Target: DUF2691 domain-containing protein from Bacillus

Target sequence: MRRGVSFEIPNRSGCFLSDVLKPIRISDYDWLLDGCEWYIVQHERLTDEELFPGDQNVVEGEALQTRLANTSYTIFADMKAFPKNQHPEQIETYGEFIKSDCRLVVLIADSCYASIYCKDQKQIGLLYRNAKACGFGHVEYITDENDARTGMHV

Starting antibody Fv, numbered sequentially along each chain: VH: EVQLVESGGDLVKPGGSLKLSCAASGFTVRKHYMSWVRQTPDKRLEWVATIRKGSSSAYYPDTVKGRFTISRDNAKNTLYLQMSSLKSEDTAMYYCTRMKYLPTEKSPDLYYWGQGTSVTVSS VL: NIMMTQSPSSLAVSAGEKVTMNCKSSQSLVEPFNGENSLAWYQQKPGQSPKLLIYWASTRASGVPDRFTGSGSGTDFTLTISSVQTEDLAVYYCHQNIIGTPSTFGGGTKLEIK

In silico complex, binder last:
Amino acid sequence: MRRGVSFEIPNRSGCFLSDVLKPIRISDYDWLLDGCEWYIVQHERLTDEELFPGDQNVVEGEALQTRLANTSYTIFADMKAFPKNQHPEQIETYGEFIKSDCRLVVLIADSCYASIYCKDQKQIGLLYRNAKACGFGHVEYITDENDARTGMHV
Amino acid sequence: EVQLVESGGDLVKPGGSLKLSCAASGFTVRKHYMSWVRQTPDKRLEWVATIRKGSSSAYYPDTVKGRFTISRDNAKNTLYLQMSSLKSEDTAMYYCTRMKYLPTEKSPDLYYWGQGTSVTVSS
Amino acid sequence: NIMMTQSPSSLAVSAGEKVTMNCKSSQSLVEPFNGENSLAWYQQKPGQSPKLLIYWASTRASGVPDRFTGSGSGTDFTLTISSVQTEDLAVYYCHQNIIGTPSTFGGGTKLEIK
Repeated sequence: MRRGVSFEIPNRSGCFLSDVLKPIRISDYDWLLDGCEWYIVQHERLTDEELFPGDQNVVEGEALQTRLANTSYTIFADMKAFPKNQHPEQIETYGEFIKSDCRLVVLIADSCYASIYCKDQKQIGLLYRNAKACGFGHVEYITDENDARTGMHV
Repeated sequence: EVQLVESGGDLVKPGGSLKLSCAASGFTVRKHYMSWVRQTPDKRLEWVATIRKGSSSAYYPDTVKGRFTISRDNAKNTLYLQMSSLKSEDTAMYYCTRMKYLPTEKSPDLYYWGQGTSVTVSS
Repeated sequence: NIMMTQSPSSLAVSAGEKVTMNCKSSQSLVEPFNGENSLAWYQQKPGQSPKLLIYWASTRASGVPDRFTGSGSGTDFTLTISSVQTEDLAVYYCHQNIIGTPSTFGGGTKLEIK
């Protein structure tokens, strides 16, 4: 059973979160953000302005989509998509993810390492092909057999 | 004024456990990367643990992974290091530090160190 | 892990003399994003905790005298004290904190004043 996709994004500024999520209708969800470290880049310089505060917060998909259009540098991202008009609650394990209403988990660590967990098998295939088309490194499926992750957070 | 005050160092036997504390003032612990660094009797410095700002994610060198746990209590503005299965090579002065994770133009910042707390692991 | 090698392990000089000490890393310390060297120098005086002297290889921390100069890039770094003062008696450590790797320190250079 496929759980998601893992890959490596370039270690530089850009709009890679928008690129990664191209197959996803970001605006259809409310997003739980927690522990993100991601900064606006202006004039080729890292600023002190974050895309969103690092504190746990729920943002509308439209607002997230708009902010992801900014050039940024992402060190850590923890983004969980929930159907609109629900009360998103934090998810700690893959088992909790499966039992919850959460549809998608996006994790980025150390500026490069991306993991996307998704419940929809067709959507997993689209995310895989999109990552390949973007030229990201080491694009692989995450499966029940190869997933060594113990927590659904960064 | 930033201050870090370590406590909890003691003499313990091999295999024992100990919990170190670091009381912080002048800043909010949750908003910074916080680390433990130890200095062994031969004066070498060794990084021991880091907890990510705004997160419970923690990082350890192989020498202590599985035996040590860094944590914090945001309400008390205090950092902890839980040590178990202690070995003689864990004998050191343990320092609490606030480390800047990523240099930016506006953050030429400063590594703050406490005064240390002494741990001796001896039969 | 990135190994940090300092030399010499110790030296003794007279006050007013110039001192140079070296730090070599087993891998480049240049951060890919911003081109800065993630290399710091610490001073530890007898009986005290380490204090930050230099960060980003060459930037002095607040309150550090101009006689302390950091230089170098990539894998080779130098701390220079242009005119040593008696209060500079200390052990000096280099330290790297590259994103995504365990932080490591050099073994230290002990500076004594004759």

All structures and binding effects here are model predictions, and experiments might show something different.

## Round 1

Heavy Y33F + heavy S57T is expected to reduce affinity sharply from the starting baseline. In CDR-H1, heavy Tyr33 packs against target Glu37 and hydrogen-bonds to it, a bond that phenylalanine, with no hydroxyl, cannot make. In CDR-H2, heavy Ser57 bonds to the backbone of target Val154, and threonine adds a methyl branch there. The variant has no reliable pose, so the cause stays open.

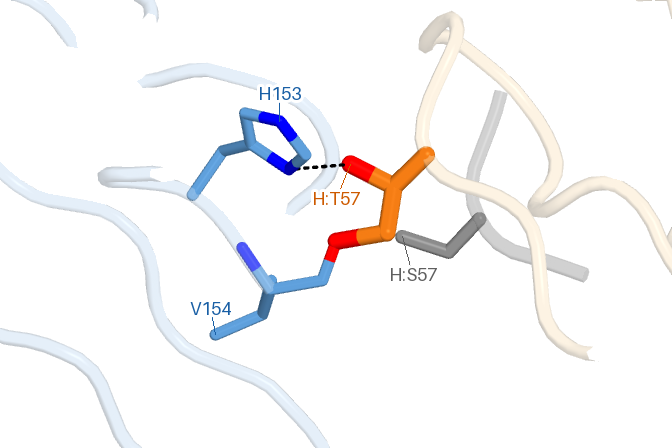
Heavy S57T beside target His153 and Val154, with the old side chain gray, the new one orange and target residues blue. Only one of the repeated predictions is pictured each time, with dashes for its possible hydrogen bonds; the text goes by what most predictions agree on, which may be fewer bonds.

## Round 2

For heavy K53R + light E31F, the predicted effect is positive. Heavy Lys53 in CDR-H2 packs against target Glu37 and hydrogen-bonds to target Tyr39. Arginine keeps those contacts and adds salt bridges to target Glu37 and Glu50, its broad charged tip plausibly suiting this acidic patch. In CDR-L1, light Glu31 has no stable partner, whereas phenylalanine rests against target Tyr73. Heavy Arg30 also gains a salt bridge to target Asp34. Either substitution could drive the gain, and both enter the baseline.

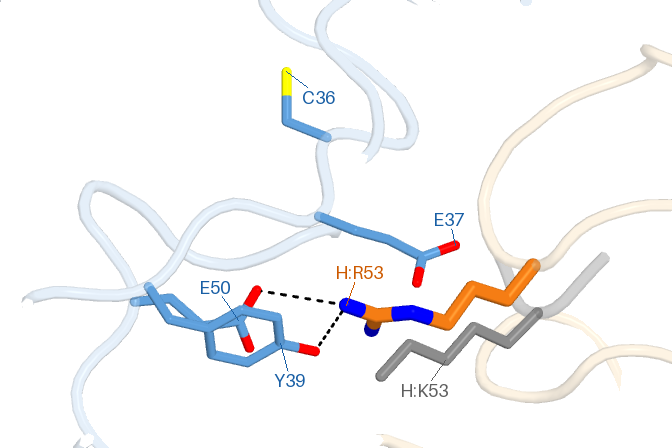
Heavy K53R with target Cys36, Glu37, Tyr39 and Glu50.

## Round 3

Heavy P103G + light N34Q is expected to enhance affinity greatly. Heavy Pro103 in CDR-H3 lies against target Leu46, which glycine only grazes. In CDR-L1, the longer light Gln34 reaches that leucine, where asparagine makes no lasting contact.

Heavy Lys100 gains a salt bridge to target Glu37 and a hydrogen bond to target Tyr39, while heavy Arg53 loses its own bond to that tyrosine. Heavy Ser55 trades a bond to target Val154 for one to target Asp34. Glycine may let CDR-H3 settle differently, but neither substitution is tested alone. Both are carried forward.

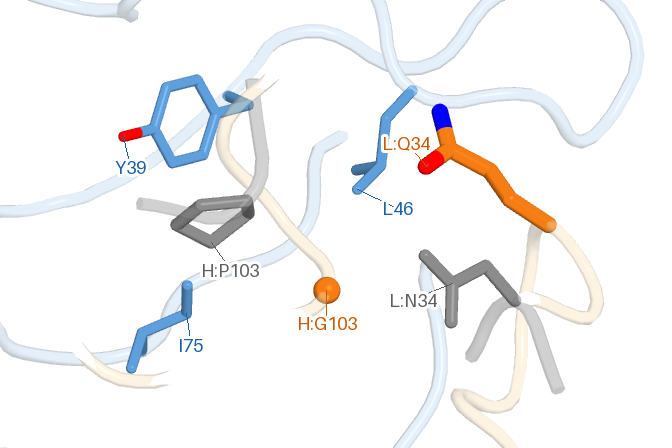
Light N34Q + heavy P103G with target Tyr39, Leu46 and Ile75.

## Round 4

With heavy S56V + light G100T, the predicted effect is strongly negative. Heavy Ser56 in CDR-H2 only brushes target His153 and Val154, as light Gly100 in CDR-L3 does target Asp110. Valine now packs against the histidine and threonine against the aspartate, while heavy Ser55 switches from target Asp34 back to Val154. The contacts hardly explain so large a drop, though branched side chains might strain these loops. The baseline stays.

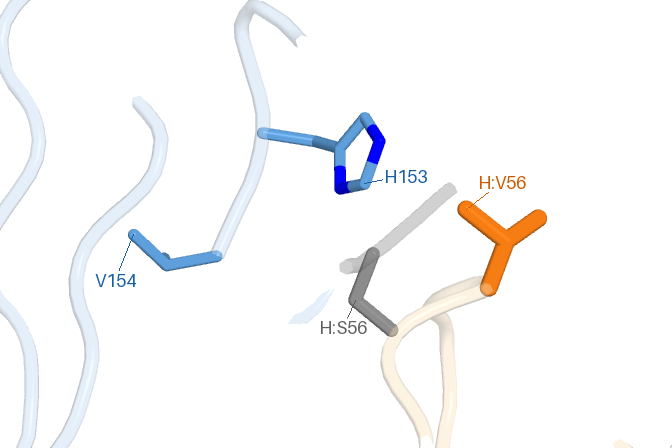
Heavy S56V near target His153 and Val154.

## Round 5

Heavy S55Y + heavy S57Y should reduce affinity substantially, according to the prediction. In the baseline, heavy Ser55 hydrogen-bonds to target Asp34, while heavy Ser57 bonds to the backbone and side chain of target His153 and lies against Val154.

Heavy Tyr55 contacts target Gly35 instead. Heavy Tyr57 packs against target Phe76, Ala109 and Val154 and bonds to Asp110, which light Ile99 no longer touches. The extra surface apparently cannot replace the close polar fit of the serines, and neither substitution is kept.

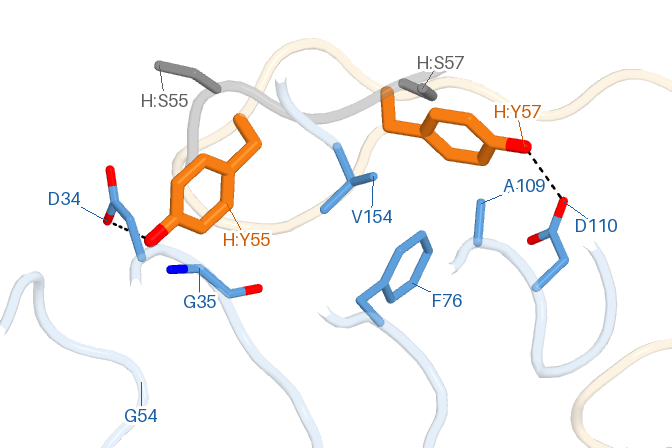
Heavy S55Y + heavy S57Y with target Asp34, Gly35, Phe76, Asp110 and Val154, the old binder overlaid on the new pose.

## Round 6

Heavy R30Y + light F33V has a negative predicted effect and is not adopted. Tyrosine gives up the salt bridge from heavy Arg30 in CDR-H1 to target Asp34 and finds no steady partner. In CDR-L1, valine retains the packing of light Phe33 against target Leu46 and Tyr73 but no longer reaches Ser13.

The salt bridge from heavy Lys31 to target Asp55 also goes, as does the bond from heavy Arg52 to target Val154. A new bridge from light Glu36 to target Arg45 does not seem to compensate.

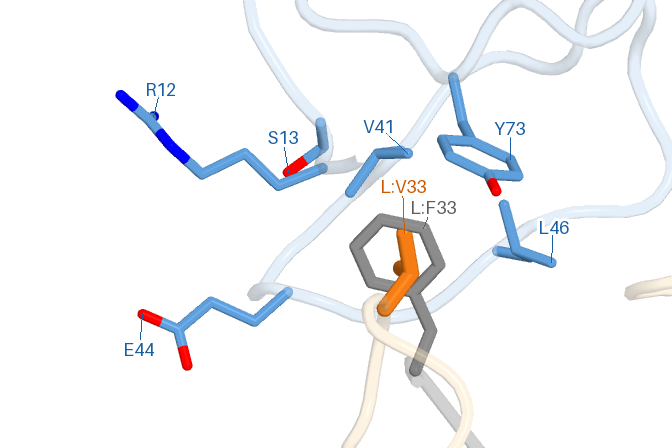
Light F33V with target Ser13, Leu46 and Tyr73.

## Round 7

For heavy G54W + heavy Y101F, the expectation is reduced affinity. Heavy Gly54 in CDR-H2 scarcely meets the target, whereas tryptophan spreads over target Gly35, Gly54 and Asp55. Its bulk may shift the loop, since heavy Arg53 loses a bond to the backbone of target Cys36.

In CDR-H3, heavy Tyr101 hydrogen-bonds to target Glu37 and packs against Ile75. Phenylalanine does neither, hinting that the hydroxyl holds the ring in place. The baseline is unchanged.

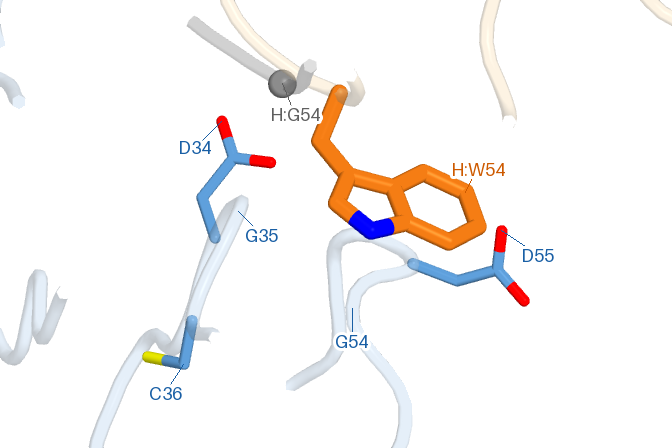
Heavy G54W with target Asp34, Gly35, Cys36, Gly54 and Asp55.

## Round 8

Heavy R52K + light F33Q has a large negative predicted effect. Heavy Arg52 in CDR-H2 forms a salt bridge with target Glu37, bonds to the backbones of target Gly35 and Val154, and rests against Phe76. Lysine keeps the charge but probably cannot span those partners. Glutamine meanwhile replaces the light Phe33 ring with a polar group beside target Leu46 and Tyr73. No dependable pose emerges to test either explanation, and the pair is dropped.

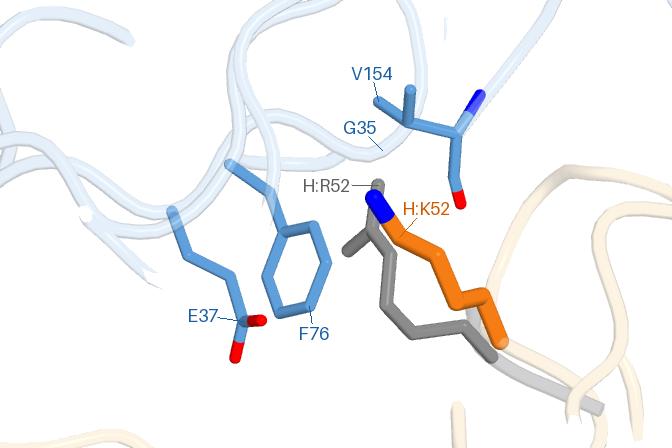
Heavy R52K with target Gly35, Glu37, Phe76 and Val154, the variant overlaid on the earlier design's pose.

## Round 9

Heavy G54D + light F33Y is expected to reduce affinity markedly. Aspartate replaces a glycine that lies near target Asp34, so charge repulsion is plausible. Tyrosine adds a hydroxyl to the light-chain ring that sits against target Ser13, Leu46 and Tyr73. The variant cannot be placed with confidence, leaving the cause uncertain, and the baseline stands.

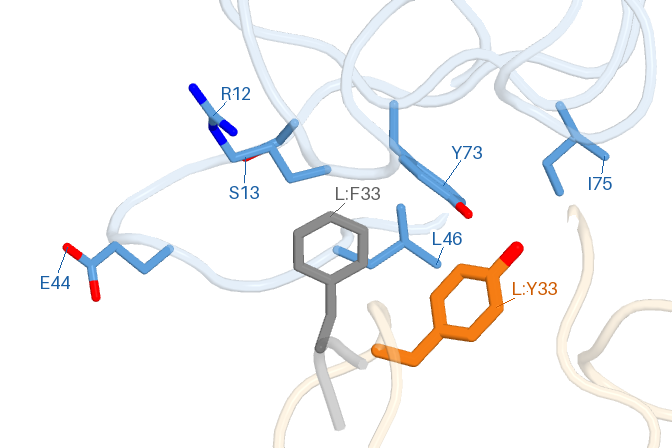
Light F33Y with target Ser13, Leu46, Tyr73 and Ile75.

## Round 10

With heavy R52Y + heavy Y59R, the predicted effect is heavily negative. Heavy Tyr52 still packs against target Phe76 but loses arginine's salt bridge and backbone bonds. Further along CDR-H2, heavy Arg59 exchanges tyrosine's bond to the backbone of target Val154 for a salt bridge to Asp110. The new charge pair does not appear to make up for the lost network, and both substitutions are discarded.

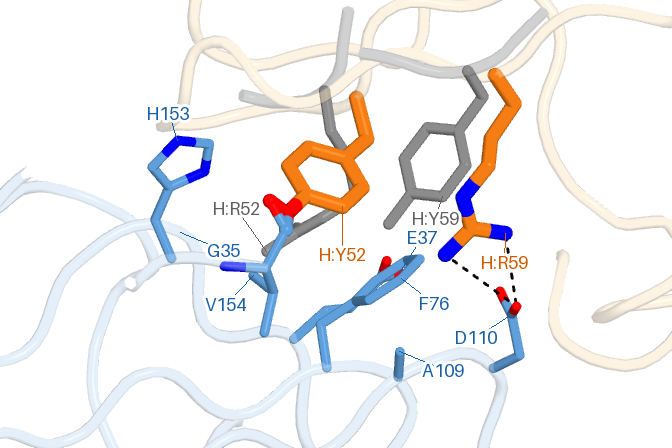
Heavy R52Y + heavy Y59R with target Gly35, Glu37, Phe76, Asp110 and Val154.

## Round 11

Heavy K100G + light F33V leaves predicted affinity about the same, and the baseline is retained. Glycine removes the links from heavy Lys100 to target Glu37 and Tyr39, but heavy Leu102 now packs against target Tyr39 and Leu46, perhaps offsetting the loss. Light Val33 again keeps target Leu46 and Tyr73 while losing Ser13.

Valine's apparent tolerance here points toward heavy R30Y as the costlier substitution in round 6, although the backgrounds differ.

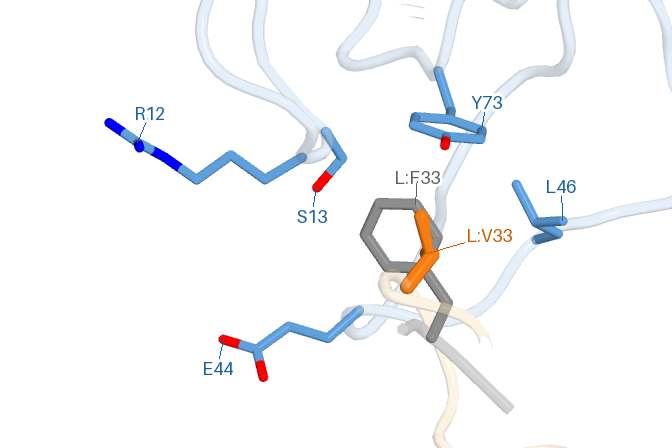
Light F33V with target Arg12, Ser13, Glu44, Leu46 and Tyr73.

## Round 12

Heavy S56I + heavy Y101P is expected to reduce affinity and is not carried forward. Isoleucine packs against target Glu92 and His153, well beyond serine's glancing contact. As in round 4, heavy Ser55 moves from target Asp34 to Val154. Proline loses the contacts of heavy Tyr101 with target Glu37 and Ile75 and restricts the CDR-H3 backbone, which may outweigh the added packing.

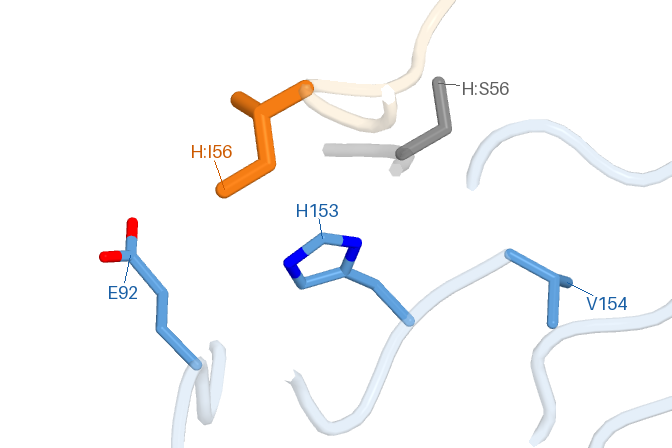
Heavy S56I with target Glu92, His153 and Val154.

## Round 13

The pair heavy R52D + light I99Y gives a strongly negative predicted effect. Aspartate puts a short, negative side chain where arginine pairs with target Glu37, likely turning attraction into repulsion. In CDR-L3, light Ile99 fits against target Ile75 and Asp110, where tyrosine may be too large. These remain guesses because the pose is unresolved. The baseline holds.

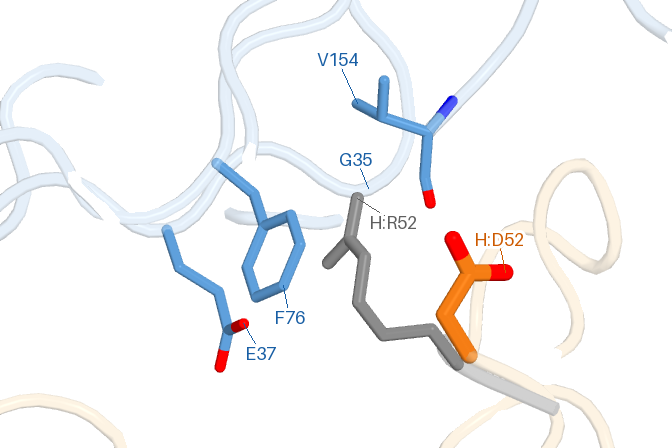
Heavy R52D with target Gly35, Glu37, Phe76 and Val154, the variant overlaid on the earlier design's pose.

## Round 14

For heavy R30L + heavy R52K, a large reduction in affinity is expected. Leucine forfeits the salt bridge to target Asp34 and makes no steady contact. Heavy Lys52 keeps the backbone bond to target Gly35 and the packing against Phe76, but loses Glu37 and Val154. Together with round 8, this suggests that arginine's shape matters at heavy position 52 as well as its charge. Neither substitution is retained.

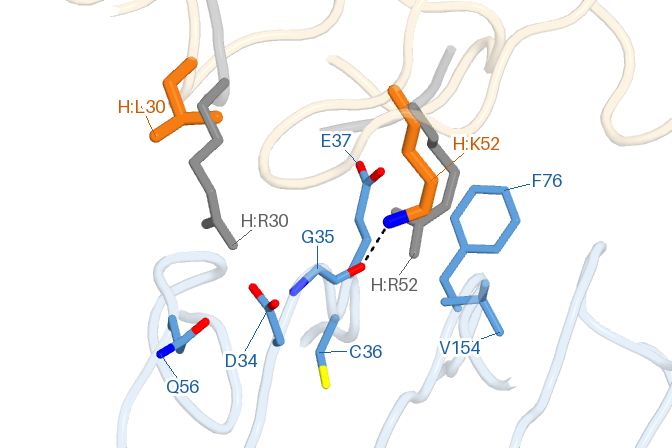
Heavy R52K + heavy R30L with target Asp34, Gly35, Glu37, Phe76 and Val154.

## Round 15

Heavy R52V + heavy S57D is expected to reduce affinity steeply, so the baseline remains. Valine has neither the reach nor the hydrogen-bond donors for arginine's polar contacts. Aspartate replaces the serine hydroxyl beside target His153 and Val154 with a charged group that cannot donate a hydrogen bond. Either could be disruptive, but there is no trustworthy pose to inspect.

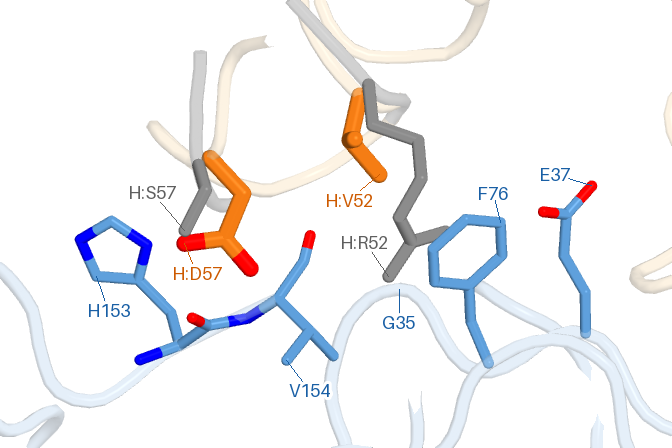
Heavy R52V + heavy S57D with target Gly35, Glu37, Phe76, His153 and Val154, the variant overlaid on the earlier design's pose.

## Round 16

With heavy S57R + heavy Y101P, the predicted effect is negative. Heavy Arg57 still lies against target Val154, but loses serine's bonds to His153 and brings its positive charge close to target Arg149. Proline again removes the contacts with target Glu37 and Ile75, and heavy Thr104 leaves target Leu46. Repulsion and lost contacts may both contribute, and the pair is not kept.

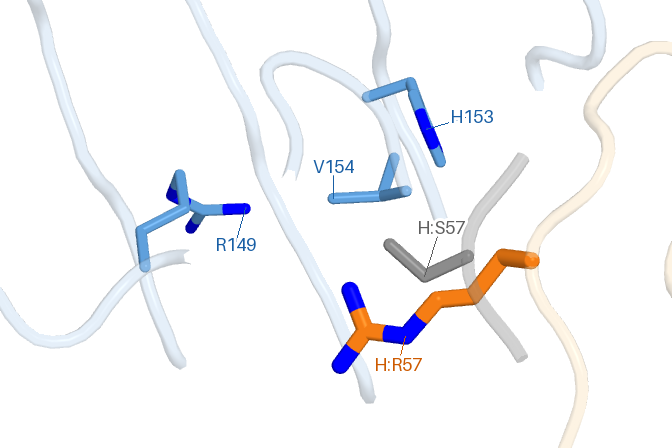
Heavy S57R with target Arg149, His153 and Val154.

## What the predictions favor

The best design is the baseline from round 3, carrying heavy K53R + heavy P103G + light E31F + light N34Q. Its modelled interface is confident, and it is expected to enhance affinity greatly over the start.

Final sequence: VH: EVQLVESGGDLVKPGGSLKLSCAASGFTVRKHYMSWVRQTPDKRLEWVATIRRGSSSAYYPDTVKGRFTISRDNAKNTLYLQMSSLKSEDTAMYYCTRMKYLGTEKSPDLYYWGQGTSVTVSS VL: NIMMTQSPSSLAVSAGEKVTMNCKSSQSLVFPFQGENSLAWYQQKPGQSPKLLIYWASTRASGVPDRFTGSGSGTDFTLTISSVQTEDLAVYYCHQNIIGTPSTFGGGTKLEIK

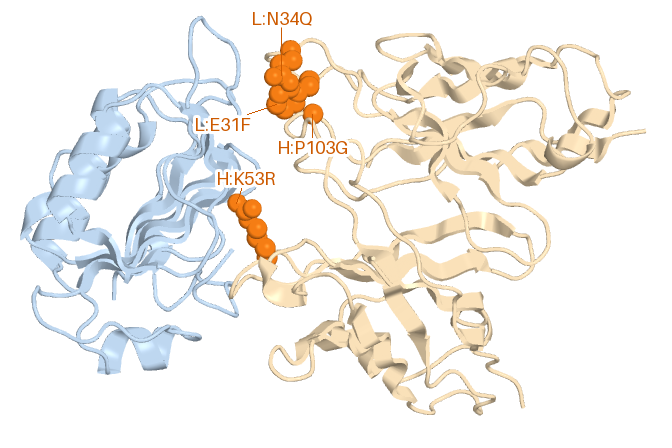
The whole final complex, with the target pale blue, the binder pale orange and side chains that differ from the start as orange spheres.

The predictions favor positive charges and hydrogen-bond donors facing the target's acidic surface. Target Glu37 is the hub, met by heavy Tyr33, Arg52, Arg53, Lys100 and Tyr101. Heavy Arg30, Lys31 and Arg53 pair with target Asp34, Asp55 and Glu50, respectively. Heavy Arg52 looks the least replaceable, since every variant lacking it suffers a large predicted loss, though always alongside another substitution. Heavy Lys100 appears more dispensable.

Small residues are favored at heavy positions 54 to 57, with serines bonding to target Asp34 and His153, while heavy Tyr59 bonds to Val154. Target Leu46, Tyr73 and Ile75 suit side chains that pack against them: light Phe31, Phe33, Gln34 and Ile99, and heavy Tyr101 and Thr104. Valine may also serve at light position 33, and glycine at heavy position 103 accompanies the largest predicted gain.

The predictions argue against bulk in the CDR-H2 turn, acidic residues facing target Asp34 or Glu37, positive charge near target Arg149, and removing the tyrosine hydroxyls that reach target Glu37. Since all substitutions come in pairs, each of these preferences remains an inference.